Designing a minibinder against the divalent-cation tolerance protein CutA

How can a small helical protein grip a surface that is mostly polar? This site on CutA from Acidobacteriota is rich in glutamine and acidic side chains, with a few hydrocarbon and aromatic groups among them. Polar groups are already well served by water, so a binder must repay the cost of displacing it through close fit and well-placed partners. All structures and binding effects described here are computed, and none has been measured.

Target sequence: MTDAIMVITTVGSEQQAITIAEELIQQELVACVNILPTMRSIYRFKGKVFDDEENMLILKTTRDLFTDVSAVISQLHTYEVPEIVAFSVEHCKDEFLDWIRQNVRKTGR

Starting binder, 86 residues: GRKELKRKLARAKKFRALMERKMKETVVEIKETAAALKKARGDGDEDRAEKLARKLKSAIQFLKNLKMLYPINEGRIAALEAALAQ

Predicted starting complex, target first:
């Protein structure tokens, strides 16, 4: 198990996705943000079924930065209960793992 | 140390610039979405109107979030500048 994580979050618009991505990158909290094209989300909330357009972000960073990443996302997110989910990276090519580590800040910086 | 304070200040200033840009873009999005909602209602397209109304509410909330964060970040910039002046 590497120290790399992939974090996902889902937002209500592309503009919100871009804003979150730009802030995470400029703070050096993530090495990469993928913003997926607008997708269809069908979900249940407060007893109702919704059919909405959303954007998913996939973040690549290190596990020691999750708390800081989550804080930035939460500040900018418009949902009452934002989706912020991390997956541990079990296997990663050495060069890509090094690239992630080199492009994020050290904890406490 | 002083080097870390300078990094924090630079990041806070970049966040200020990002928020200023995004507030302007969000105002435009609100105006455009409100116009589209009015047209959808006039056309009787209830499904489109409901989705546009939720999109409009989300954009308004995002603008409110940015307007709330902006003065907090200005306070952070002022505090960092004061610390660097010592």
């Amino acid at each position: 198990m590497t120290d790399a994580i992939m974090v996902i979050t889902t937002v209500g618009s592309e503009q919100q996705a871009i804003t979150i991505a730009e802030e995470l990158i400029q703070q050096e909290l993530v090495a990469c943000v993928n913003i997926l094209p607008t997708m269809r989300s069908i979900y249940r909330f407060k007893g109702k079924v919704f059919d909405d357009e959303e954007n998913m972000l996939i973040l690549k960073t290190t596990r020691d930065l999750f708390t800081d990443v989550s804080a930035v996302i939460s500040q900018l997110h418009t949902y009452e209960v934002p989706e912020i989910v991390a997956f541990s990276v079990e296997h990663c090519k050495d060069e890509f793992l090094d690239w992630i580590r080199q492009n994020v800040r050290k904890t406490g910086r | 140390g002083r080097k870390e304070l300078k990094r924090k200040l630079a990041r806070a200033k970049k966040f200020r610039a990002l928020m200023e840009r995004k507030m302007k873009e969000t105002v435009v999005e609100i105006k455009e979405t409100a116009a589209a909602l009015k047209k959808a209602r006039g056309d009787g397209d209830e499904d489109r109107a409901e989705k546009l109304a939720r999109k409009l509410k989300s954009a308004i909330q995002f603008l409110k979030n940015l307007k709330m964060l902006y003065p907090i970040n200005e306070g952070r910039i002022a505090a960092l500048e004061a610390a660097l002046a010592q």

The binder meets the target with two helices. Each round applies one or more swaps to the parent, meaning the best design so far, and compares the result with it. All swaps are in the binder.

Round 1. The swap p.Arg21Gln replaces a first-helix arginine that forms a salt bridge with the target's Glu22. The variant is expected to be a weaker binder, so the parent stays. Gln21 finds no lasting partner, probably because it is shorter and lacks the charge that attracts a carboxylate.

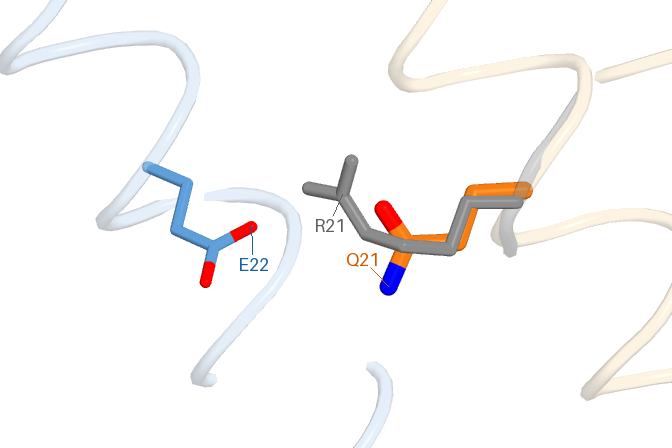
The p.Arg21Gln swap beside the target's Glu22, with the old side chain gray, the new one orange and target residues blue. In every panel, a dashed line is a polar contact in that particular model; the text counts only contacts that most of the models share.

Round 2. In p.Glu4Lys + p.Glu29Arg + p.Asn65Ala, the first-helix glutamates respectively touch the target's Arg109 and hydrogen-bond to its Gln15, while Asn65, on the second helix, bonds to its His77 backbone. A weaker binder is expected, and the set is dropped. The binder shifts: Lys4 loses contact, Arg29 only grazes Gln15, and Ala65 rests against the target's Leu76. The lost hydrogen bonds may matter, but no single swap can be blamed.

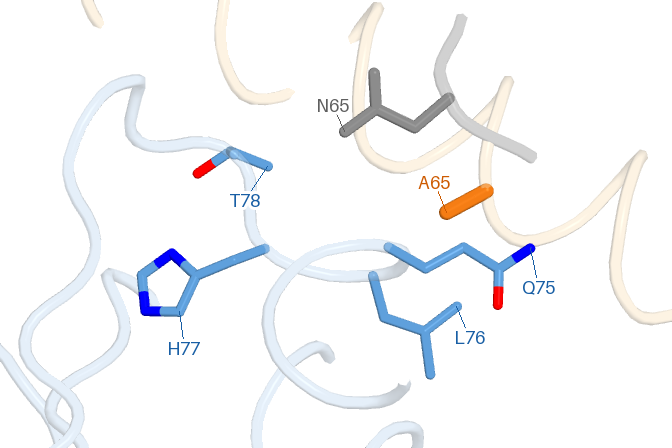
The p.Asn65Ala swap with target residues Gln75, Leu76, His77 and Thr78.

Round 3. With p.Glu29Ala, only the glutamate bonded to the target's Gln15 changes. This too is expected to be a weaker binder and is not kept. Ala29 hardly reaches Gln15. A methyl group cannot accept a hydrogen bond, and new bonds elsewhere apparently fail to compensate.

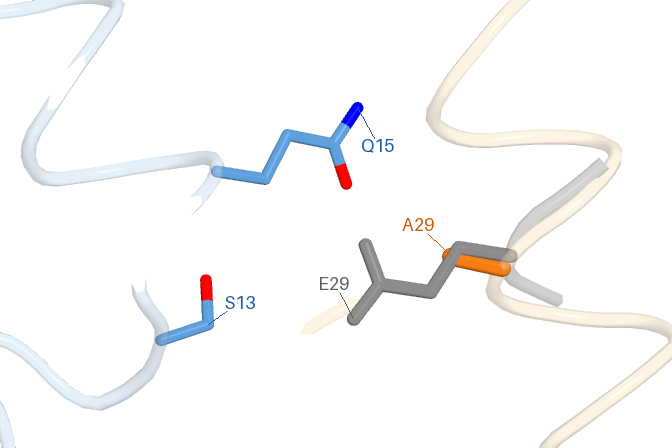
The p.Glu29Ala swap near the target's Ser13 and Gln15.

Round 4. On the second helix, p.Ser58Ala + p.Gln61Met replaces a serine hydrogen-bonded to the target's Gln16 and a glutamine lying against its Thr78. The pair is expected to make a far weaker binder and is discarded. Met61 keeps the Thr78 contact, while Ala58 merely brushes the target's Gly12. Both swaps remove hydrogen-bonding groups facing a polar surface, a plausible cost that cannot be divided between them.

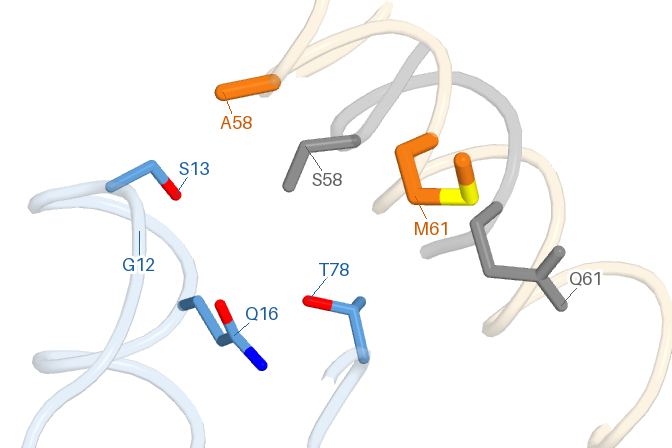
The swaps p.Ser58Ala + p.Gln61Met with target residues Gly12, Ser13, Gln16 and Thr78.

Round 5. The swap p.Phe62Val alters a second-helix ring that lies against the target's Gln16, Thr19 and Thr78. Expect a far weaker binder; the parent stands. The variant cannot be placed reliably on the target. Valine is hydrophobic but small, which suggests that the ring's breadth is needed to span the target's helix and neighbouring loop.

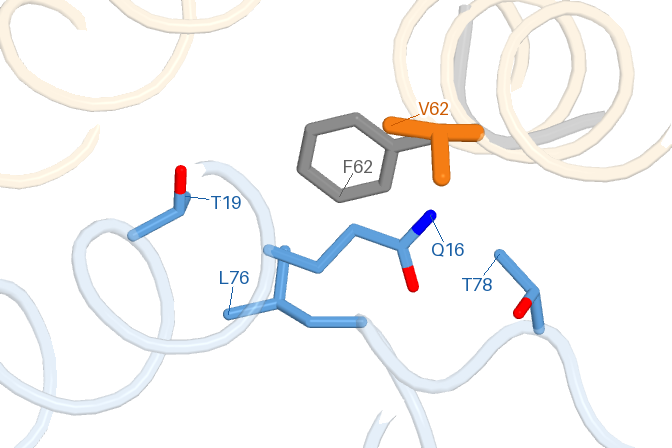
The p.Phe62Val variant laid onto the parent's pose, with target residues Gln16, Thr19, Leu76 and Thr78.

Round 6. Next comes p.Arg54Tyr + p.Gln61Lys + p.Asn65His, all on the second helix. Arg54 touches the target's Phe50 and pairs with its Asp52, Gln61 contacts its Thr78, and Asn65 bonds to its His77 backbone. The combination is expected to be a stronger binder and becomes the parent. Tyr54 lies against Asp52 and hydrogen-bonds to the target's Tyr79. Lys61 bonds to the Thr78 backbone, and His65 to the target's Gln75 backbone while touching its Leu76 and Thr78. A closer hold on this stretch may explain the gain, though the swaps are not separated here.

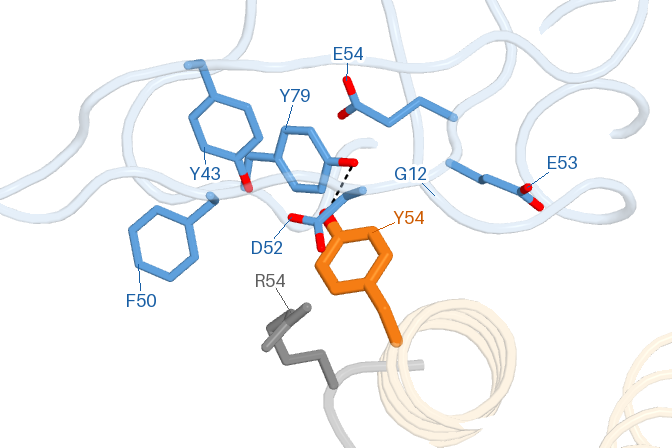
The p.Arg54Tyr swap among target residues including Phe50, Asp52 and Tyr79.

Round 7. The reversal p.Tyr54Arg removes the tyrosine that contacts the target's Asp52 and Tyr79. The variant is expected to be a comparable binder, and the parent keeps Tyr54. Arginine regains the Asp52 salt bridge and bonds to the target's Asp51 backbone. The two arrangements seem interchangeable, so the previous gain probably comes from position 61, position 65 or both.

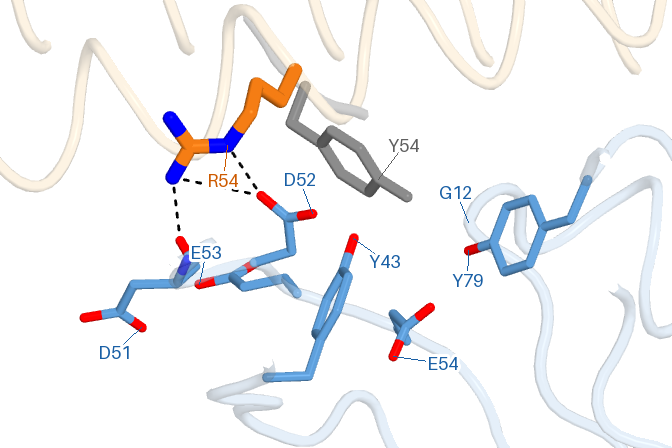
The p.Tyr54Arg swap among target residues including Asp51, Asp52 and Tyr79.

Round 8. The set p.Lys51Arg + p.Tyr54Arg + p.His65Asn changes a second-helix lysine paired with the target's Asp51, the tyrosine bonded to its Tyr79, and the histidine bonded to its Gln75 backbone. The result is expected to be a weaker binder and is set aside. Arg51 makes only glancing contact, Arg54 pairs with the target's Asp52, and Asn65 bonds to its His77 backbone. Since Arg54 alone makes little difference, suspicion falls on the other swaps.

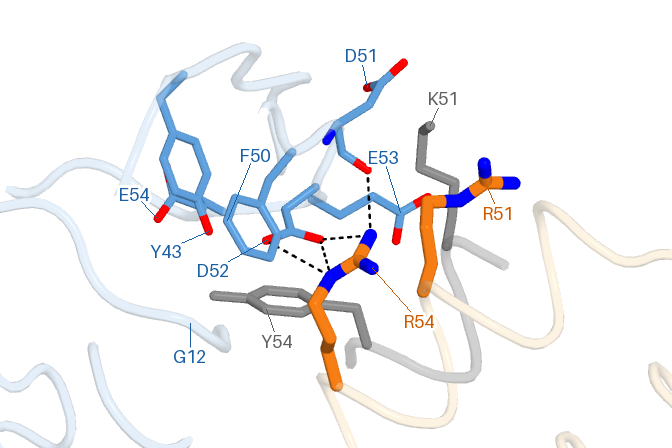
The swaps p.Tyr54Arg + p.Lys51Arg with target residues including Phe50, Asp51 and Asp52.

Round 9. On the first helix, p.Phe15Trp enlarges a ring nestled against the target's Glu23, Gln75 and Leu76. The expectation is a far weaker binder, so Phe15 stays. In a shifted pose, Trp15 hydrogen-bonds to Glu23 and touches the target's Thr19, Glu22 and Gln26, while the binder's Leu18 loses contacts. The bulkier, more polar ring probably fits less well despite its new bond.

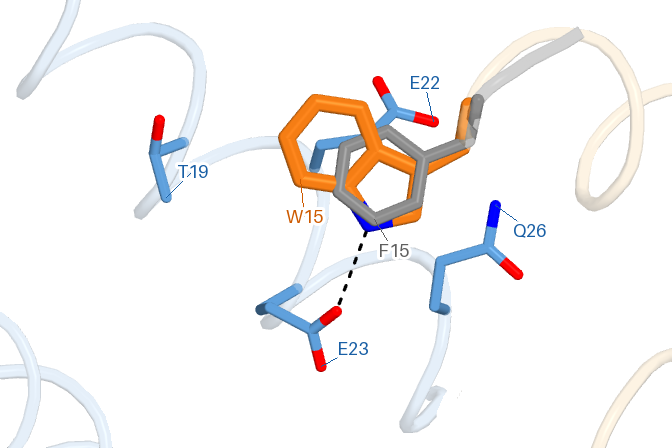
The p.Phe15Trp swap with target residues Thr19, Glu22, Glu23 and Gln26, the old binder laid onto the new pose.

Round 10. In p.Phe15Tyr + p.Lys22Gln + p.Lys51His, the same ring changes along with two lysines. Lys22 contacts the target's Gln15 and Thr19 and pairs with its Glu22; Lys51 pairs with its Asp51. A far weaker binder is expected, and nothing is carried forward. The pose moves, and Tyr15 bonds to the target's Glu23 as tryptophan does. Gln22 bonds to Thr19 and the Gln15 backbone, while His51 scarcely reaches the target. The altered ring and the lost salt bridges could all contribute.

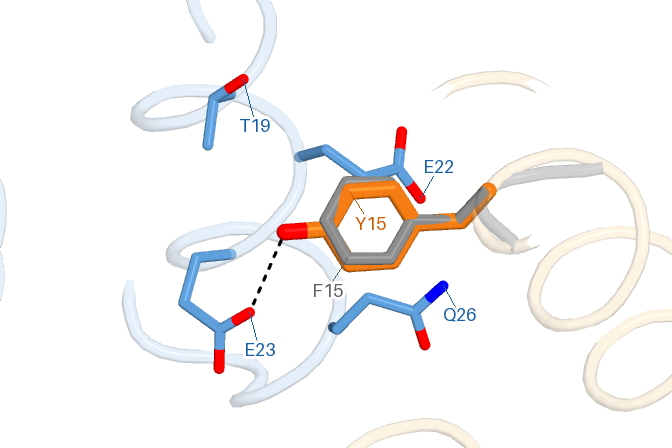
The p.Phe15Tyr swap with target residues Thr19, Glu22, Glu23 and Gln26, the old binder laid onto the new pose.

Round 11. The set p.Phe15Tyr + p.Tyr54Arg + p.Ala59Leu changes the ring beside the target's Leu76, the tyrosine bonded to its Tyr79, and a second-helix alanine grazing its Ser13. This variant is expected to be a far weaker binder and is dropped. The binder shifts, Tyr15 again bonds to the target's Glu23, Arg54 pairs with its Asp52, and Leu59 finds no partner. The recurring pattern suggests that position 15 tolerates a larger, hydrogen-bonding ring poorly, although tyrosine is not tested alone.

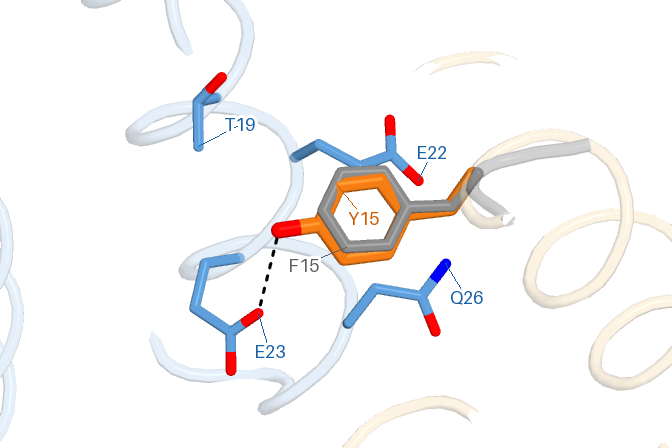
The p.Phe15Tyr swap beside the target's Thr19, Glu22, Glu23 and Gln26, with the old binder overlaid on the new pose.

Round 12. With p.Leu18Arg + p.Thr26Glu + p.Tyr54Arg, the tyrosine beside the target's Asp52 changes together with two first-helix residues. Leu18 covers the target's Thr19, Glu22 and Glu23, and Thr26 brushes its Gln15. Together they are expected to give a weaker binder, leaving the parent in place. In a shifted pose, Arg18 touches the target's Ile18, Glu26 has no stable contact, and Arg54 pairs with Asp52. Arg18 forms no salt bridge despite the nearby acids, so leucine's packing may be lost for little return.

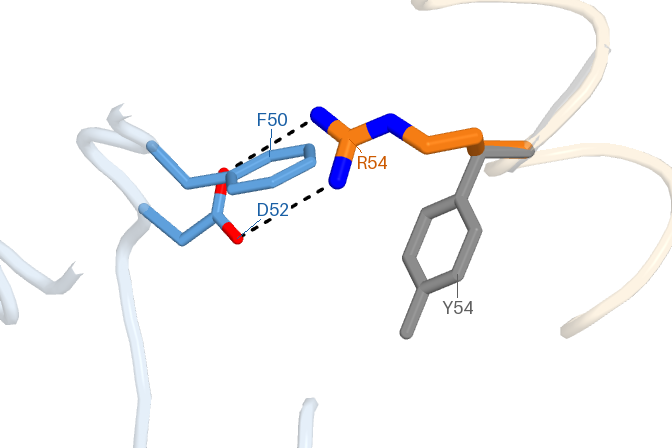
The p.Tyr54Arg swap with the target's Phe50 and Asp52, the old binder laid onto the new pose.

Round 13. Taken alone, p.His65Asn replaces the histidine that bonds to the target's Gln75 backbone and touches its Leu76 and Thr78. It is expected to produce a weaker binder, so His65 remains. The binder shifts, and Asn65 contacts Leu76 and bonds to its backbone. In this parent, histidine's broader coverage of the loop region seems useful.

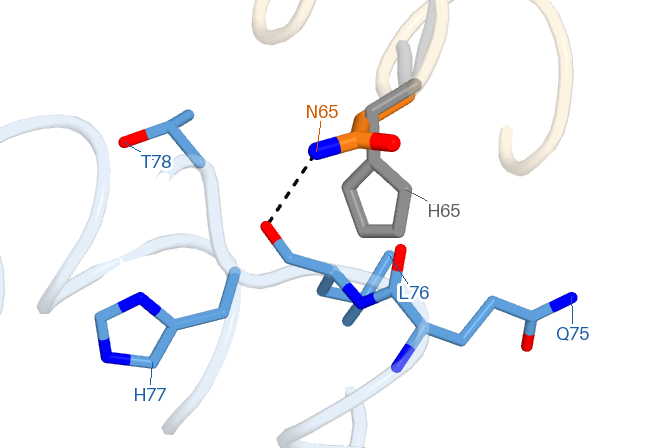
The p.His65Asn swap with target residues Gln75 to Thr78, the old binder laid onto the new pose.

Round 14. The swap p.Phe62Gln replaces the ring now resting on the target's Gln15, Gln16 and Thr19. A far weaker binder is expected, and Phe62 is retained. As with valine, no trustworthy binding arrangement emerges. A polar side chain might seem suited to these neighbours, but they apparently need a broad, flat surface to lie against.

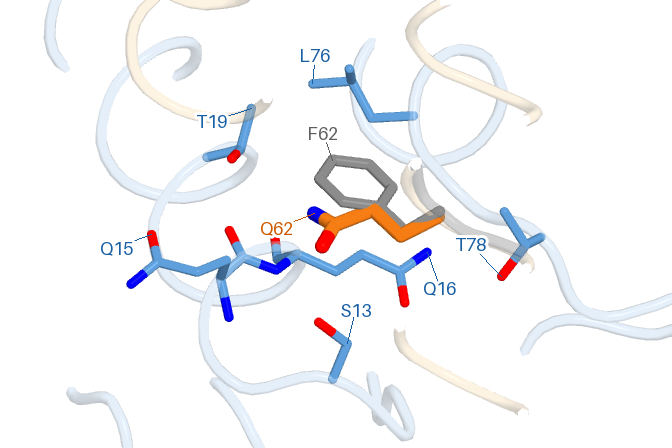
The p.Phe62Gln variant laid onto the parent's pose, with target residues including Gln15, Gln16 and Thr19.

Round 15. On the second helix, p.Lys51Ile + p.Lys55Phe removes the lysine paired with the target's Asp51 and another that skims its Gly12, Thr38 and Glu53. The pair is expected to make a far weaker binder and is not adopted. The binder sits in a different pose, with Ile51 against the target's Tyr43, Phe45 and Phe50, and Phe55 against its Tyr79. These hydrophobic contacts probably come at the expense of the earlier fit.

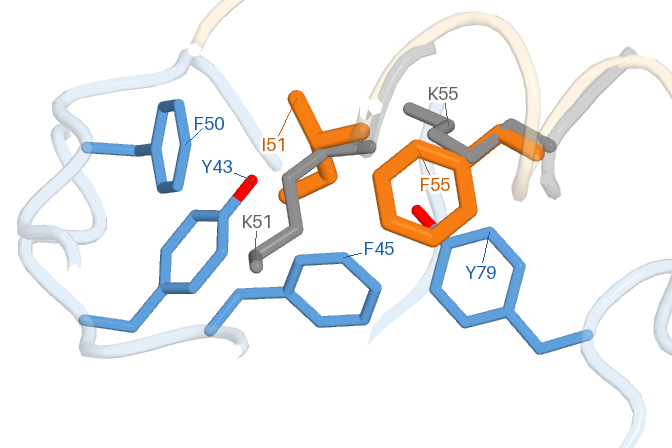
The swaps p.Lys51Ile + p.Lys55Phe with target residues Tyr43, Phe45, Phe50 and Tyr79, the old binder laid onto the new pose.

Round 16. On the first helix, p.Lys22Phe replaces the lysine that bonds to the target's Gln15, touches its Thr19 and pairs with its Glu22. The variant is expected to be a stronger binder and becomes the parent. Phe22 lies against Gln15 and the target's Ile18, and burying that hydrocarbon probably outweighs the lost polar contacts. The pose shifts, letting the binder's Arg11 pair with Glu22 and its Lys8 with the target's Glu28. Those bridges also appear in discarded variants, so they cannot alone explain the gain.

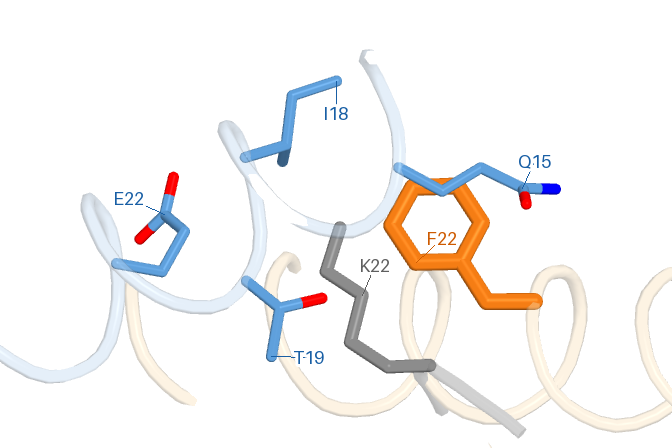
The p.Lys22Phe swap with target residues Gln15, Ile18, Thr19 and Glu22.

Round 17. In this parent, p.Tyr54Arg + p.His65Asn replaces a tyrosine that now only grazes the target's Tyr79 and a histidine bonded to its backbone from Gln75 to His77. A stronger binder is expected, and both swaps are carried forward. Arg54 bonds to the target's Tyr43, touches its Phe50 and pairs with its Asp52, while Asn65 holds its Leu76 backbone. The binder's Ser58 and Lys61 gain hydrogen bonds too. Neither swap helps alone in the previous parent, so their value may depend on the pose adopted with Phe22, or on each other.

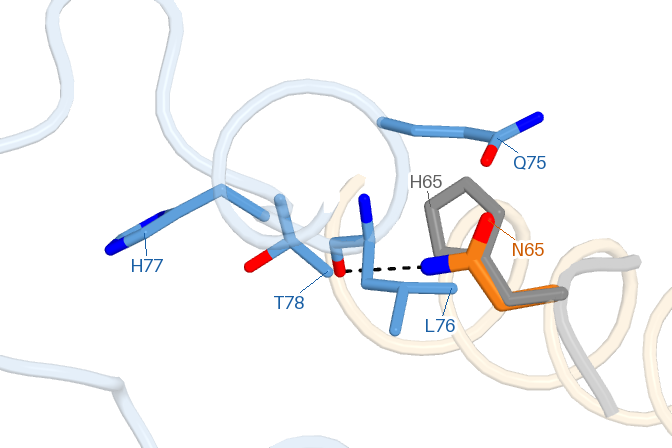
The p.His65Asn swap with target residues Gln75, Leu76, His77 and Thr78.

Round 18. The pair p.Lys61Tyr + p.Leu69Tyr changes a lysine bonded to the target's Gln75 and His77 backbone, and a second-helix leucine against its Glu23 and Leu76. This is expected to be a weaker binder, and the parent holds. Tyr69 adds contact with Gln75, while Tyr61 touches the target's Thr78 without bonding to the backbone. Losing lysine's hydrogen bonds is a plausible cause, though Tyr69 may share the blame.

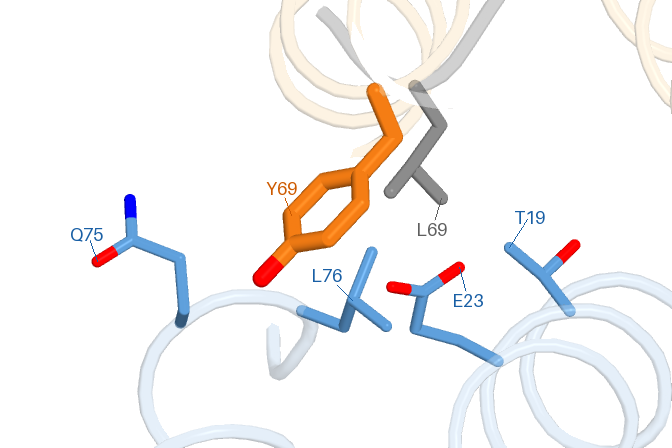
The p.Leu69Tyr swap with target residues Thr19, Glu23, Gln75 and Leu76.

Round 19. In p.Asn65Tyr + p.Leu69Phe, the asparagine bonded to the target's Leu76 backbone changes along with the leucine beside its Glu23 and Leu76. The expected result is a far weaker binder, which is discarded. Both rings touch more of the target, but position 65 loses its backbone bond, and the binder's Arg54, Ser58 and Lys61 each lose a polar partner. The added bulk may disturb the seating of the second helix.

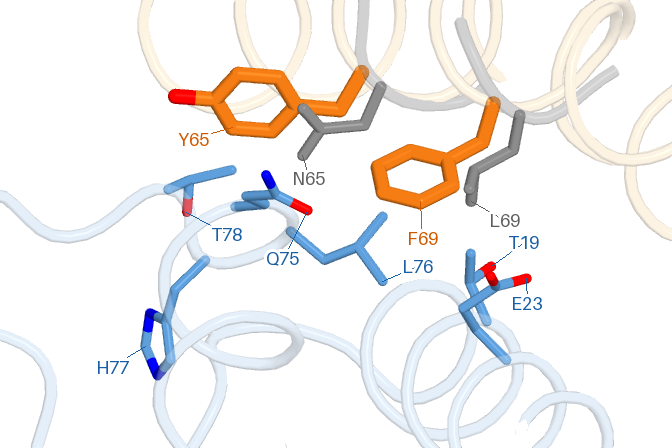
The swaps p.Asn65Tyr + p.Leu69Phe with target residues including Glu23 and Gln75 to Thr78.

The best design is the parent from round 17. It is expected to be a far stronger binder than the start, with a confidently predicted interface, yet differs only by p.Lys22Phe + p.Gln61Lys.

Final binder: GRKELKRKLARAKKFRALMERFMKETVVEIKETAAALKKARGDGDEDRAEKLARKLKSAIKFLKNLKMLYPINEGRIAALEAALAQ

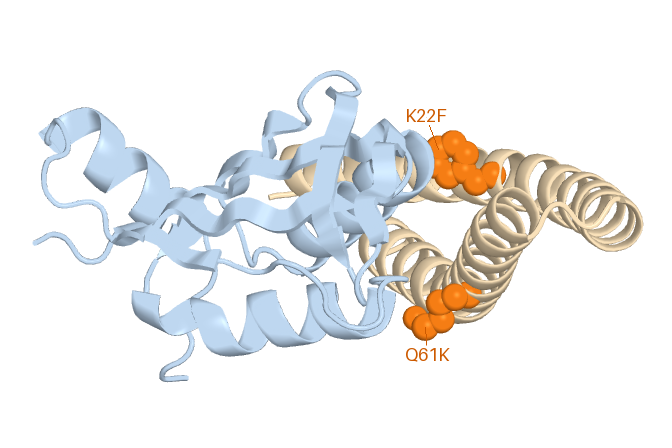
The final complex, with the target pale blue, the binder pale orange and side chains that differ from the start as orange spheres.

What does this target want? The predictions favor phenylalanine at binder positions 15, 22 and 62, covering the target's helix from Gln15 to Gln26. Along the target's Gln75 to Thr78, they favor hydrogen-bond donors: lysine at binder position 61 and asparagine or histidine at 65, depending on the rest of the design. The binder's Ser58 bonds to the target's Gln16 and Thr78, and its Leu69 covers Leu76. Around these, the binder's Lys8, Arg11, Arg54, Lys57 and Arg76 pair with the target's Glu28, Glu22, Asp52, Glu80 and Glu23 respectively, and its Glu50 with the target's Lys48, though most of these pairs are untested by swaps.

The predictions argue against replacing the binder's Phe62 with a smaller or polar side chain, enlarging its Phe15, or neutralizing its Arg21 or Glu29, as judged in the starting design. From combined swaps, they also disfavor making binder positions 51 and 55 hydrophobic, removing the polar groups at 58 and 61, and crowding positions 61, 65 and 69 with large aromatic rings.